Substitutions in a minibinder against a LOB domain-containing protein

The target is a LOB domain-containing protein from Marchantia polymorpha.

Target sequence: MNRLEPNQVMGSNHDDVRAEKNIETFALGRCARCKYFDKMCDEFCVFAQIFPEAKRQSFLLVNDVYGEEQVENILHDVEPRLRETAAATLVLEAEARKKDPVHGITGIIEELNRQIDTLKKDLTKAQYTLLFGKPNAAL

Starting binder: DILEILEELKEKLAILYKIAEHEYTRLKKKGELDEEEEEIYLHRLNTYKTFYDKVKELKEEIEKN

The predicted pose of the binder on its target:
């Protein structure tokens, strides 16, 4: 296989085609983060699937509230399965902080607590209906 | 499905805690938290943890029945 050694192409030659292909490959469909910073998405870009360009406004919001570096660190710290949920949660908290910088999402937490209380009532009613939906023949 | 809803809420609260923890740690290490700001972040951490535990206990109670 020594025939291939003379055909080695040094890196300074016709690599313009390869460079354009690499740029086109990575530049096509850049995520919101990379497009905003005029960067190329690499194969390890955590923003690629969770902040695509279509979610540019959501990315701008979380970047404004948290900063891109912190968002990236958080997304890497969650399990890959939870990254979409983490992105949605980041957006939710960022929206809450825009409306109420001091309390942020804690007002939303109180509403969720009320919804939990409602669900507990519904669960108790459903369990009772399941177990006692008709009179017990023994009674 | 109620158990699925509770699991999703628990996951979001865990994520909220992680977000607040990252923010607090970063700002604390840089010395960029005054006393009032530190109290805000510590309150967020406590709120998310307390509510996470409430949701977890509720989910476990439902699973027993």

All structures and binding effects described here are computed, not measured.

What do K12I, T47V and Y48H do to the starting binder, our first reference? K12 grazes target T85 and T89, T47 rests on target T106 and I109, and Y48 hydrogen-bonds to target E93 while lying against I105 and I109.

Prediction: a gain. I12 remains peripheral, V47 adds target E110 to its contacts, and H48 moves its hydrogen bond to target T106. Binder H43 also bonds to E110. A more hydrophobic residue at 47 and a smaller ring at 48 may fit this target helix better, though their effects cannot be separated. This mutant becomes the reference.

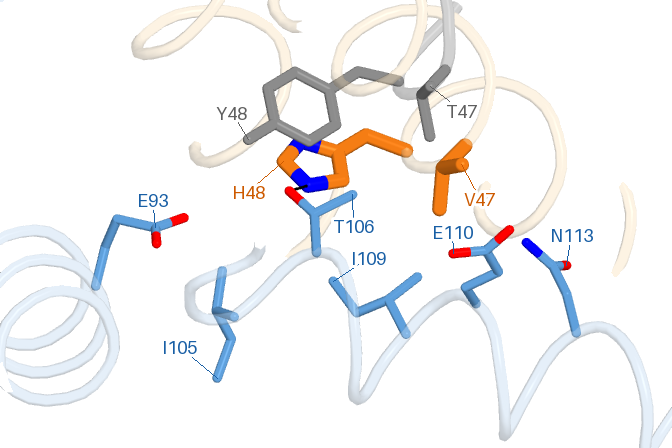
Y48H and T47V near target E93, T106, I109 and E110, with old side chains gray, new ones orange and target residues blue. Here and below, any dashes link polar atoms that lie close in one sampled model; a bond that most other predictions lack is treated as absent in the text.

What about H22L, R44S and V47F? H22 hydrogen-bonds to target D77, R44 bonds to the backbone of target V102, and V47 sits against target T106, I109 and E110.

Prediction: a large loss. L22 gives up D77, S44 bonds to target T106 instead of V102, and F47 trades T106 for N113. Binder H43 also loses target E110. Leucine cannot replace histidine's side-chain hydrogen bond, and phenylalanine may be too bulky here.

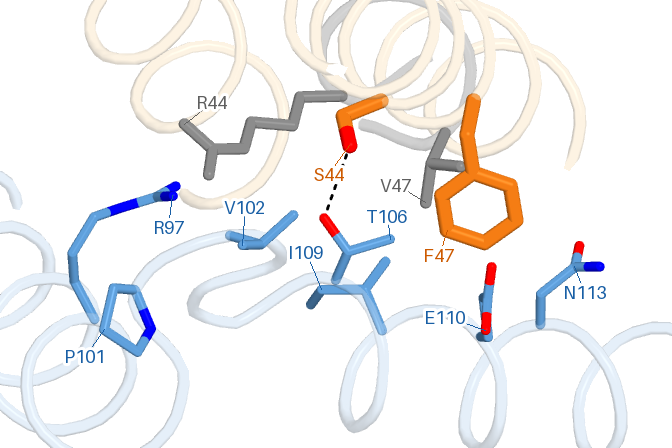
V47F and R44S near target V102, T106, I109 and N113.

How does the reference respond to L16F, I19G and I40Y? L16 touches target T89 and I105, I19 nestles among target Y66, I74, T89 and L90, and I40 only brushes target V102.

Prediction: binding is much weaker. F16 reaches target L92 and E93, and Y40 hydrogen-bonds to target H103 and the V102 backbone, but G19 keeps just a faint contact with I74. Glycine probably leaves a hydrophobic hollow empty and loosens the binder's helix.

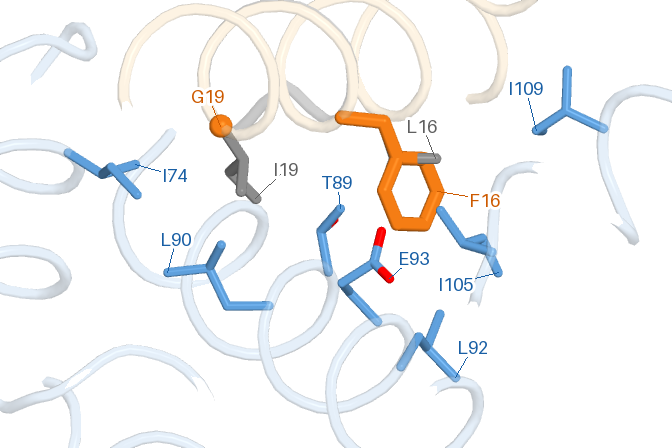
L16F and I19G near target I74, T89, L90 and I105.

What follows from H22D, I40F and F51N? H22 bonds to target D77, I40 skims target V102, and F51 lies across target I109, L112, N113 and I116.

Prediction: a steep loss. F40 settles against V102, but D22 touches only target Q70, and N51 exchanges its broad packing for a hydrogen bond to N113. Aspartate may be repelled by D77, and asparagine is a poor cover for a largely nonpolar patch.

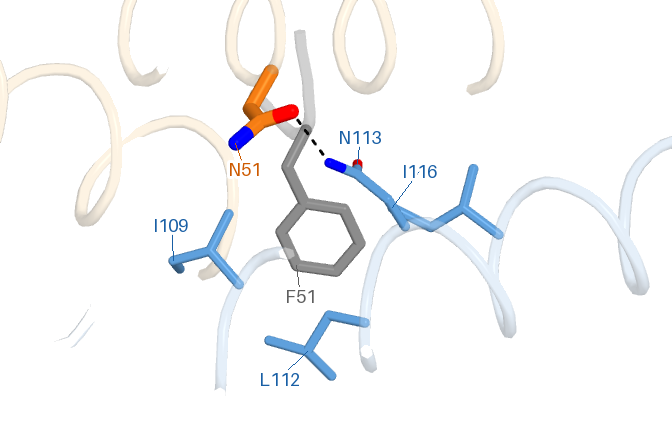
F51N near target I109, L112, N113 and I116.

What happens with L13M, I19Y and E23W? L13 touches target I109, I19 occupies the site beside target I74 and L90, and E23 forms a salt bridge with target R97.

Prediction: a large loss, with no reliable placement of the binder. New contacts therefore cannot be read. Large rings on neighboring helical turns may crowd the target, and tryptophan cannot keep the salt bridge.

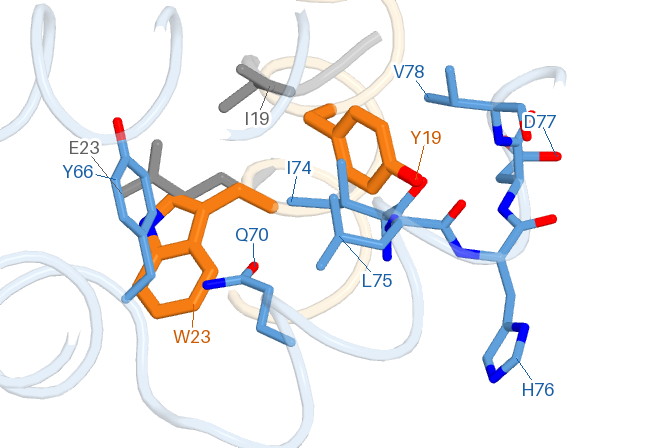
I19Y and E23W laid onto the earlier design's pose, near target Y66, Q70 and I74.

Where do E8Y, R44K and D53N lead? E8 and D53 have no steady target partner. R44 bonds to the target V102 backbone and touches T106, close to the like charge of target R97.

Prediction: stronger binding. Y8 rests on target T85, while K44 keeps the backbone bond and adds target H103, still near R97. N53 stays off the interface. Binder R26 gains a hydrogen bond to target Q70, and binder I40 closes on V102. The added packing may explain the gain, and all three substitutions enter the reference.

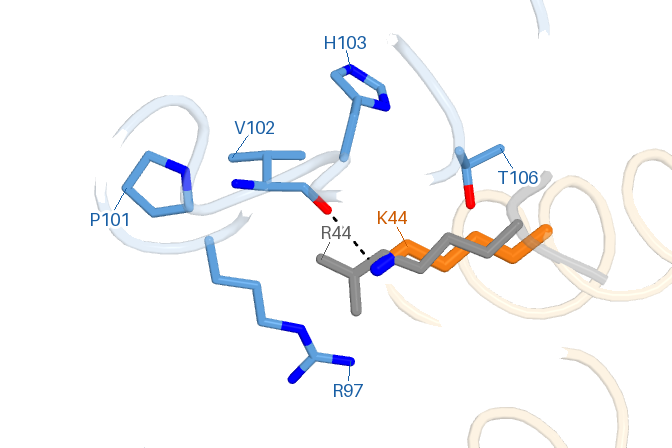
R44K near target R97, V102, H103 and T106.

What is the effect of Y8Q, E11Q and L16E? Y8 touches target T85, E11 forms a salt bridge with target R81, and L16 contacts target T89 and I105.

Prediction: far weaker binding. Q8 loses its contact, Q11 loses the salt bridge, and E16 puts a negative charge near target E93. Binder H22 also lets go of target D77. Removing an attractive charge pair while adding a repulsive one is a likely cause.

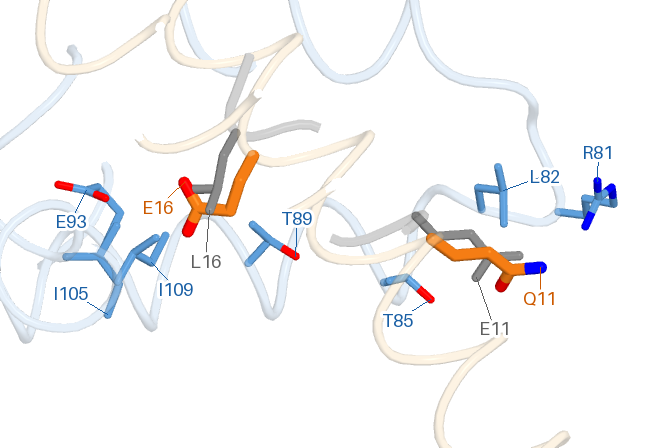
L16E and E11Q near target R81, T89, E93 and I105.

How do I15A, K44R and F51R fare? I15 sits on target T85, A86 and T89, K44 bonds to the target V102 backbone, and F51 covers target I109, N113 and I116.

Prediction: a heavy loss, and the model cannot settle on a pose. Earlier references docked with R44, so suspicion falls more on the other two substitutions. Alanine removes nonpolar bulk, and R51 would bring charge to a hydrophobic patch.

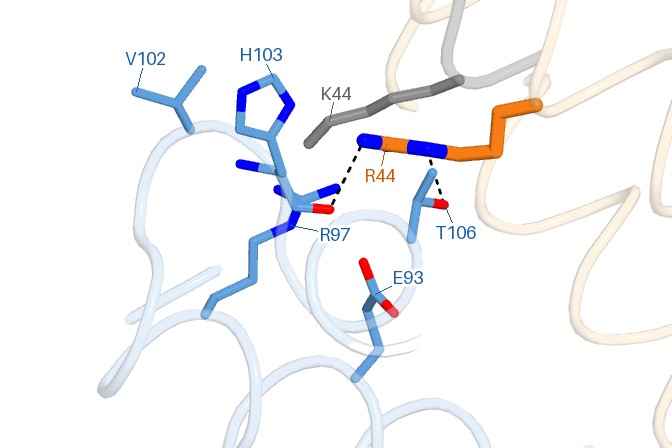
K44R near target R97, V102, H103 and T106.

And I15L, L16T and K44I? I15 and L16 flank target T89, with L16 also reaching target I105, while K44 contacts target V102, H103 and T106.

Prediction: binding is much weaker, with no trustworthy docking. Leucine changes the shape at 15, threonine shortens the reach at 16, and isoleucine cannot offer a side-chain hydrogen bond at 44. Any of these could contribute.

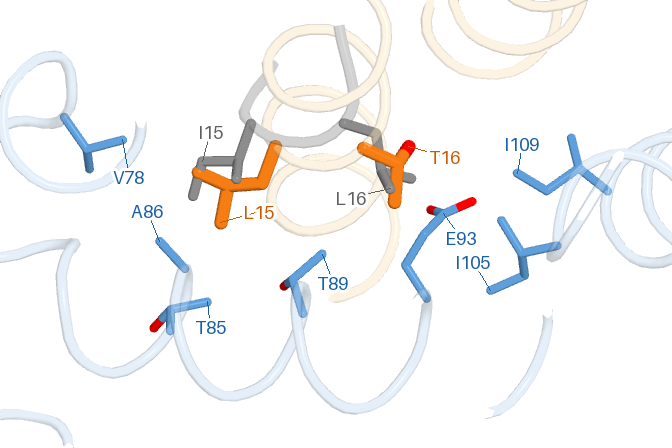
I15L and L16T near target T85, A86, T89 and I105.

What comes of L16R, K44M and F51M? L16 meets target T89 and I105, K44 bonds to the target V102 backbone, and F51 rests on target I109, N113 and I116.

Prediction: a large loss. R16 forms a salt bridge with target E93, but the binder shifts. M44 now lies on target L112, N113 and I116, and M51 on target L119 and K120. The original anchors probably set the binder's position along this helix, and the new salt bridge does not make up for them.

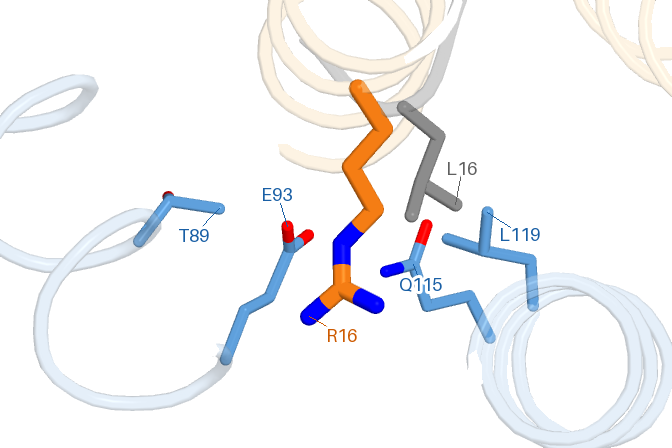
L16R near target T89, E93 and Q115, with the old binder laid onto the new pose.

What changes with L13A, K54L and L58I? L13 touches target I109, K54 grazes target N113, and L58 has no steady contact in the reference.

Prediction: a gain. A13 leaves the interface, L54 lies against target N113 and I116, and I58 brushes I116. Binder L16 and H48 now reach target I109. Leucine at 54 plausibly extends the nonpolar surface beside binder F51, while the smaller A13 may let the helices seat closer. The reference takes on all three.

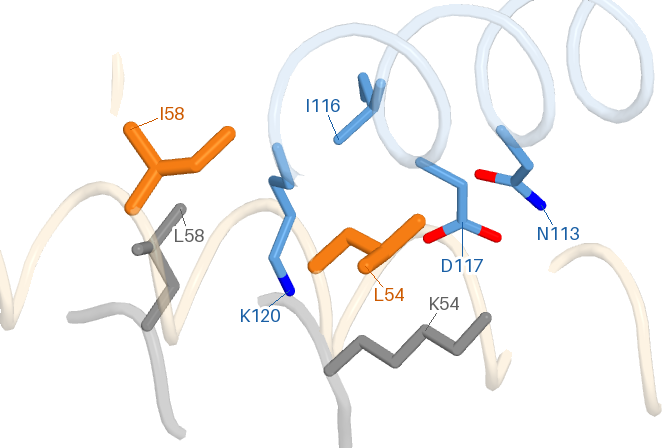
K54L and L58I near target N113, I116 and K120.

What should we expect from L16N, K18Y and E57D? L16 now spans target T89, E93, I105 and I109. K18 and E57 form salt bridges with target D77 and K120, respectively.

Prediction: weaker binding. Y18 lies along target I74 and V78 and hydrogen-bonds to D77, but binder H22 loses D77. N16 and D57 hardly reach their partners. The tyrosine's contacts apparently do not repay the lost packing and charge pairs.

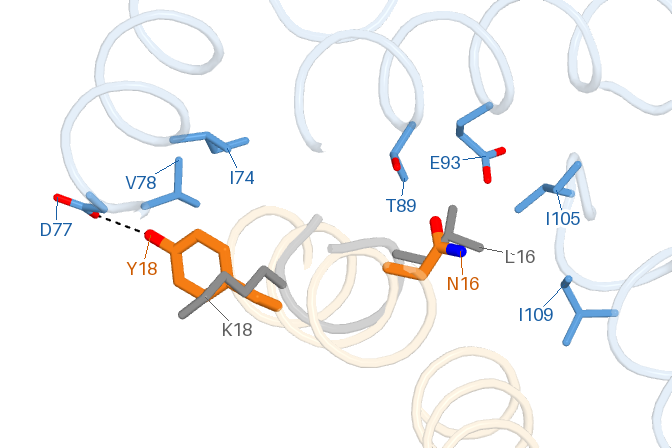
K18Y and L16N near target I74, D77, T89 and I105.

What do L16E, E23P and E57F bring? L16 bridges target T89 and I109, E23 pairs with target R97, and E57 pairs with target K120.

Prediction: a sharp loss. E16 sits against the like-charged target E93, P23 loses its salt bridge, and F57 touches K120 without a complementary charge. Binder R26 releases target Q70, perhaps because proline distorts the helix a turn earlier.

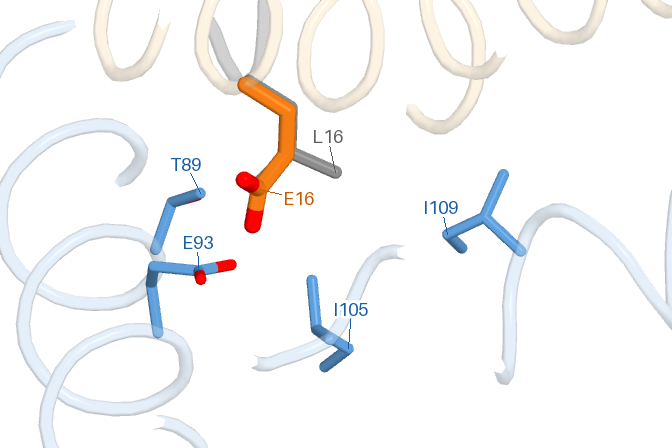
L16E near target T89, E93, I105 and I109.

How does binding respond to I19T, I40V and H48V? I19 contacts target Y66, I74, T89 and L90, I40 touches target V102, and H48 bonds to target T106 and rests on I109.

Prediction: a loss. T19 keeps its contacts except T89, while V40 and V48 have no steady partner. Binder K44 gains a salt bridge with target E93, yet the smaller side chains probably leave the interface underfilled. Threonine retains isoleucine's branched shape, which may be why this mutant suffers less than those with G19 or Y19.

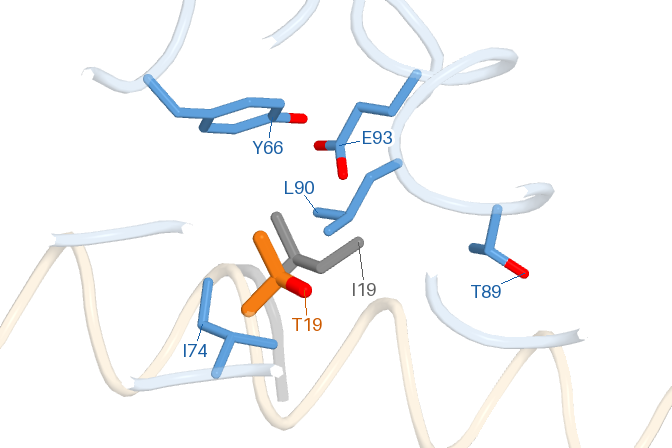
I19T near target Y66, I74, T89 and L90.

What about R26M, I40L and F51E? R26 hydrogen-bonds to target Q70, I40 meets target V102, and F51 covers target I109, N113 and I116.

Prediction: binding is far weaker. M26 touches Q70 without the hydrogen bond, L40 keeps V102, and E51 retains only I109. Binder L16 and H48 both lose I109. A carboxylate probably suits this patch poorly and loosens the packing around it.

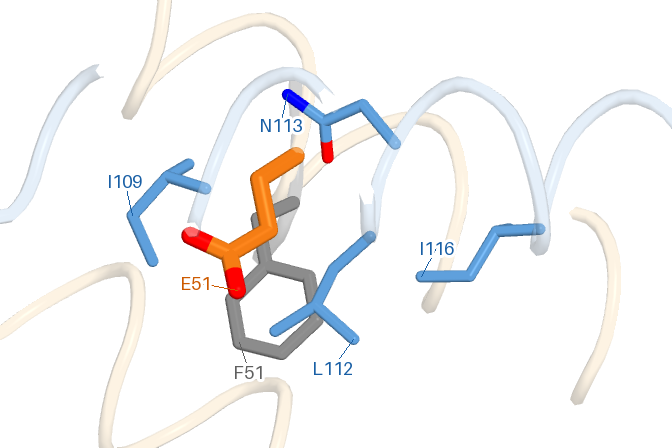
F51E near target I109, L112, N113 and I116.

What results from I15T, K18R and V47P? I15 rests on target T85, A86 and T89, K18 pairs with target D77, and V47 contacts target T106, I109 and E110.

Prediction: a large loss. T15 gives up T85, R18 fails to keep the salt bridge despite its charge, and P47 loses I109. Binder E11 also parts from target R81. Proline may disturb the second helix while threonine weakens the packing of the first.

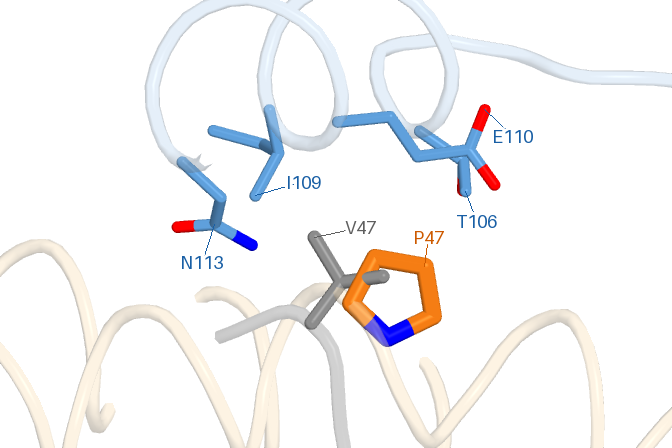
V47P near target T106, I109, E110 and N113.

The best design is the reference carrying E8Y, K12I, L13A, R44K, T47V, Y48H, D53N, K54L and L58I. Its predicted binding is much stronger than that of the starting binder, and its interface is modelled with confidence.

Final binder: DILEILEYLKEIAAILYKIAEHEYTRLKKKGELDEEEEEIYLHKLNVHKTFYNLVKEIKEEIEKN

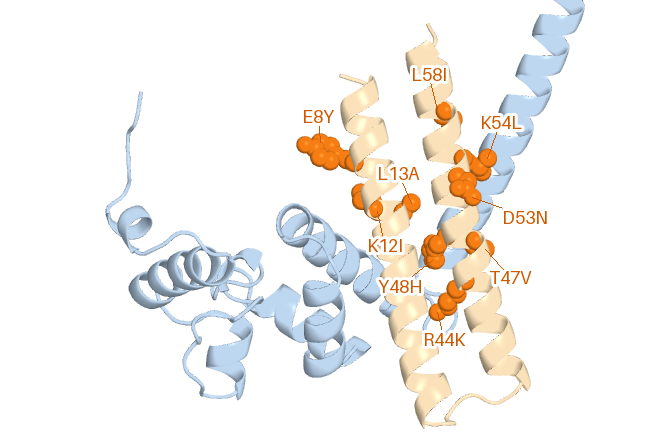
The final complex, with the target pale blue, the binder pale orange and side chains that differ from the start as orange spheres.

So what does this target want? Substitutions always come in groups here, so each preference is an inference. The predictions favor a hydrophobic core on both binder helices. On the first, I15 and L16 flank target T89, and I19 fills the site by target Y66, I74 and L90. On the second, compact V47, aromatic F51 and aliphatic L54 follow the target helix from T106 to I116, and I40 meets target V102.

Around that core, the predictions favor matched polar partners: binder E11 with target R81, K18 and H22 with D77, E23 with R97, R26 with Q70, H43 with E110, K44 with the V102 backbone, H48 with T106, and E57 with K120.

They disfavor charged or small polar residues at binder 16 and 51, shrinking 15 or 19, large rings at 19 or 47, and proline within either helix. Even conservative changes such as K18R and E57D can cost a salt bridge, and a new polar contact is not expected to compensate for lost core packing.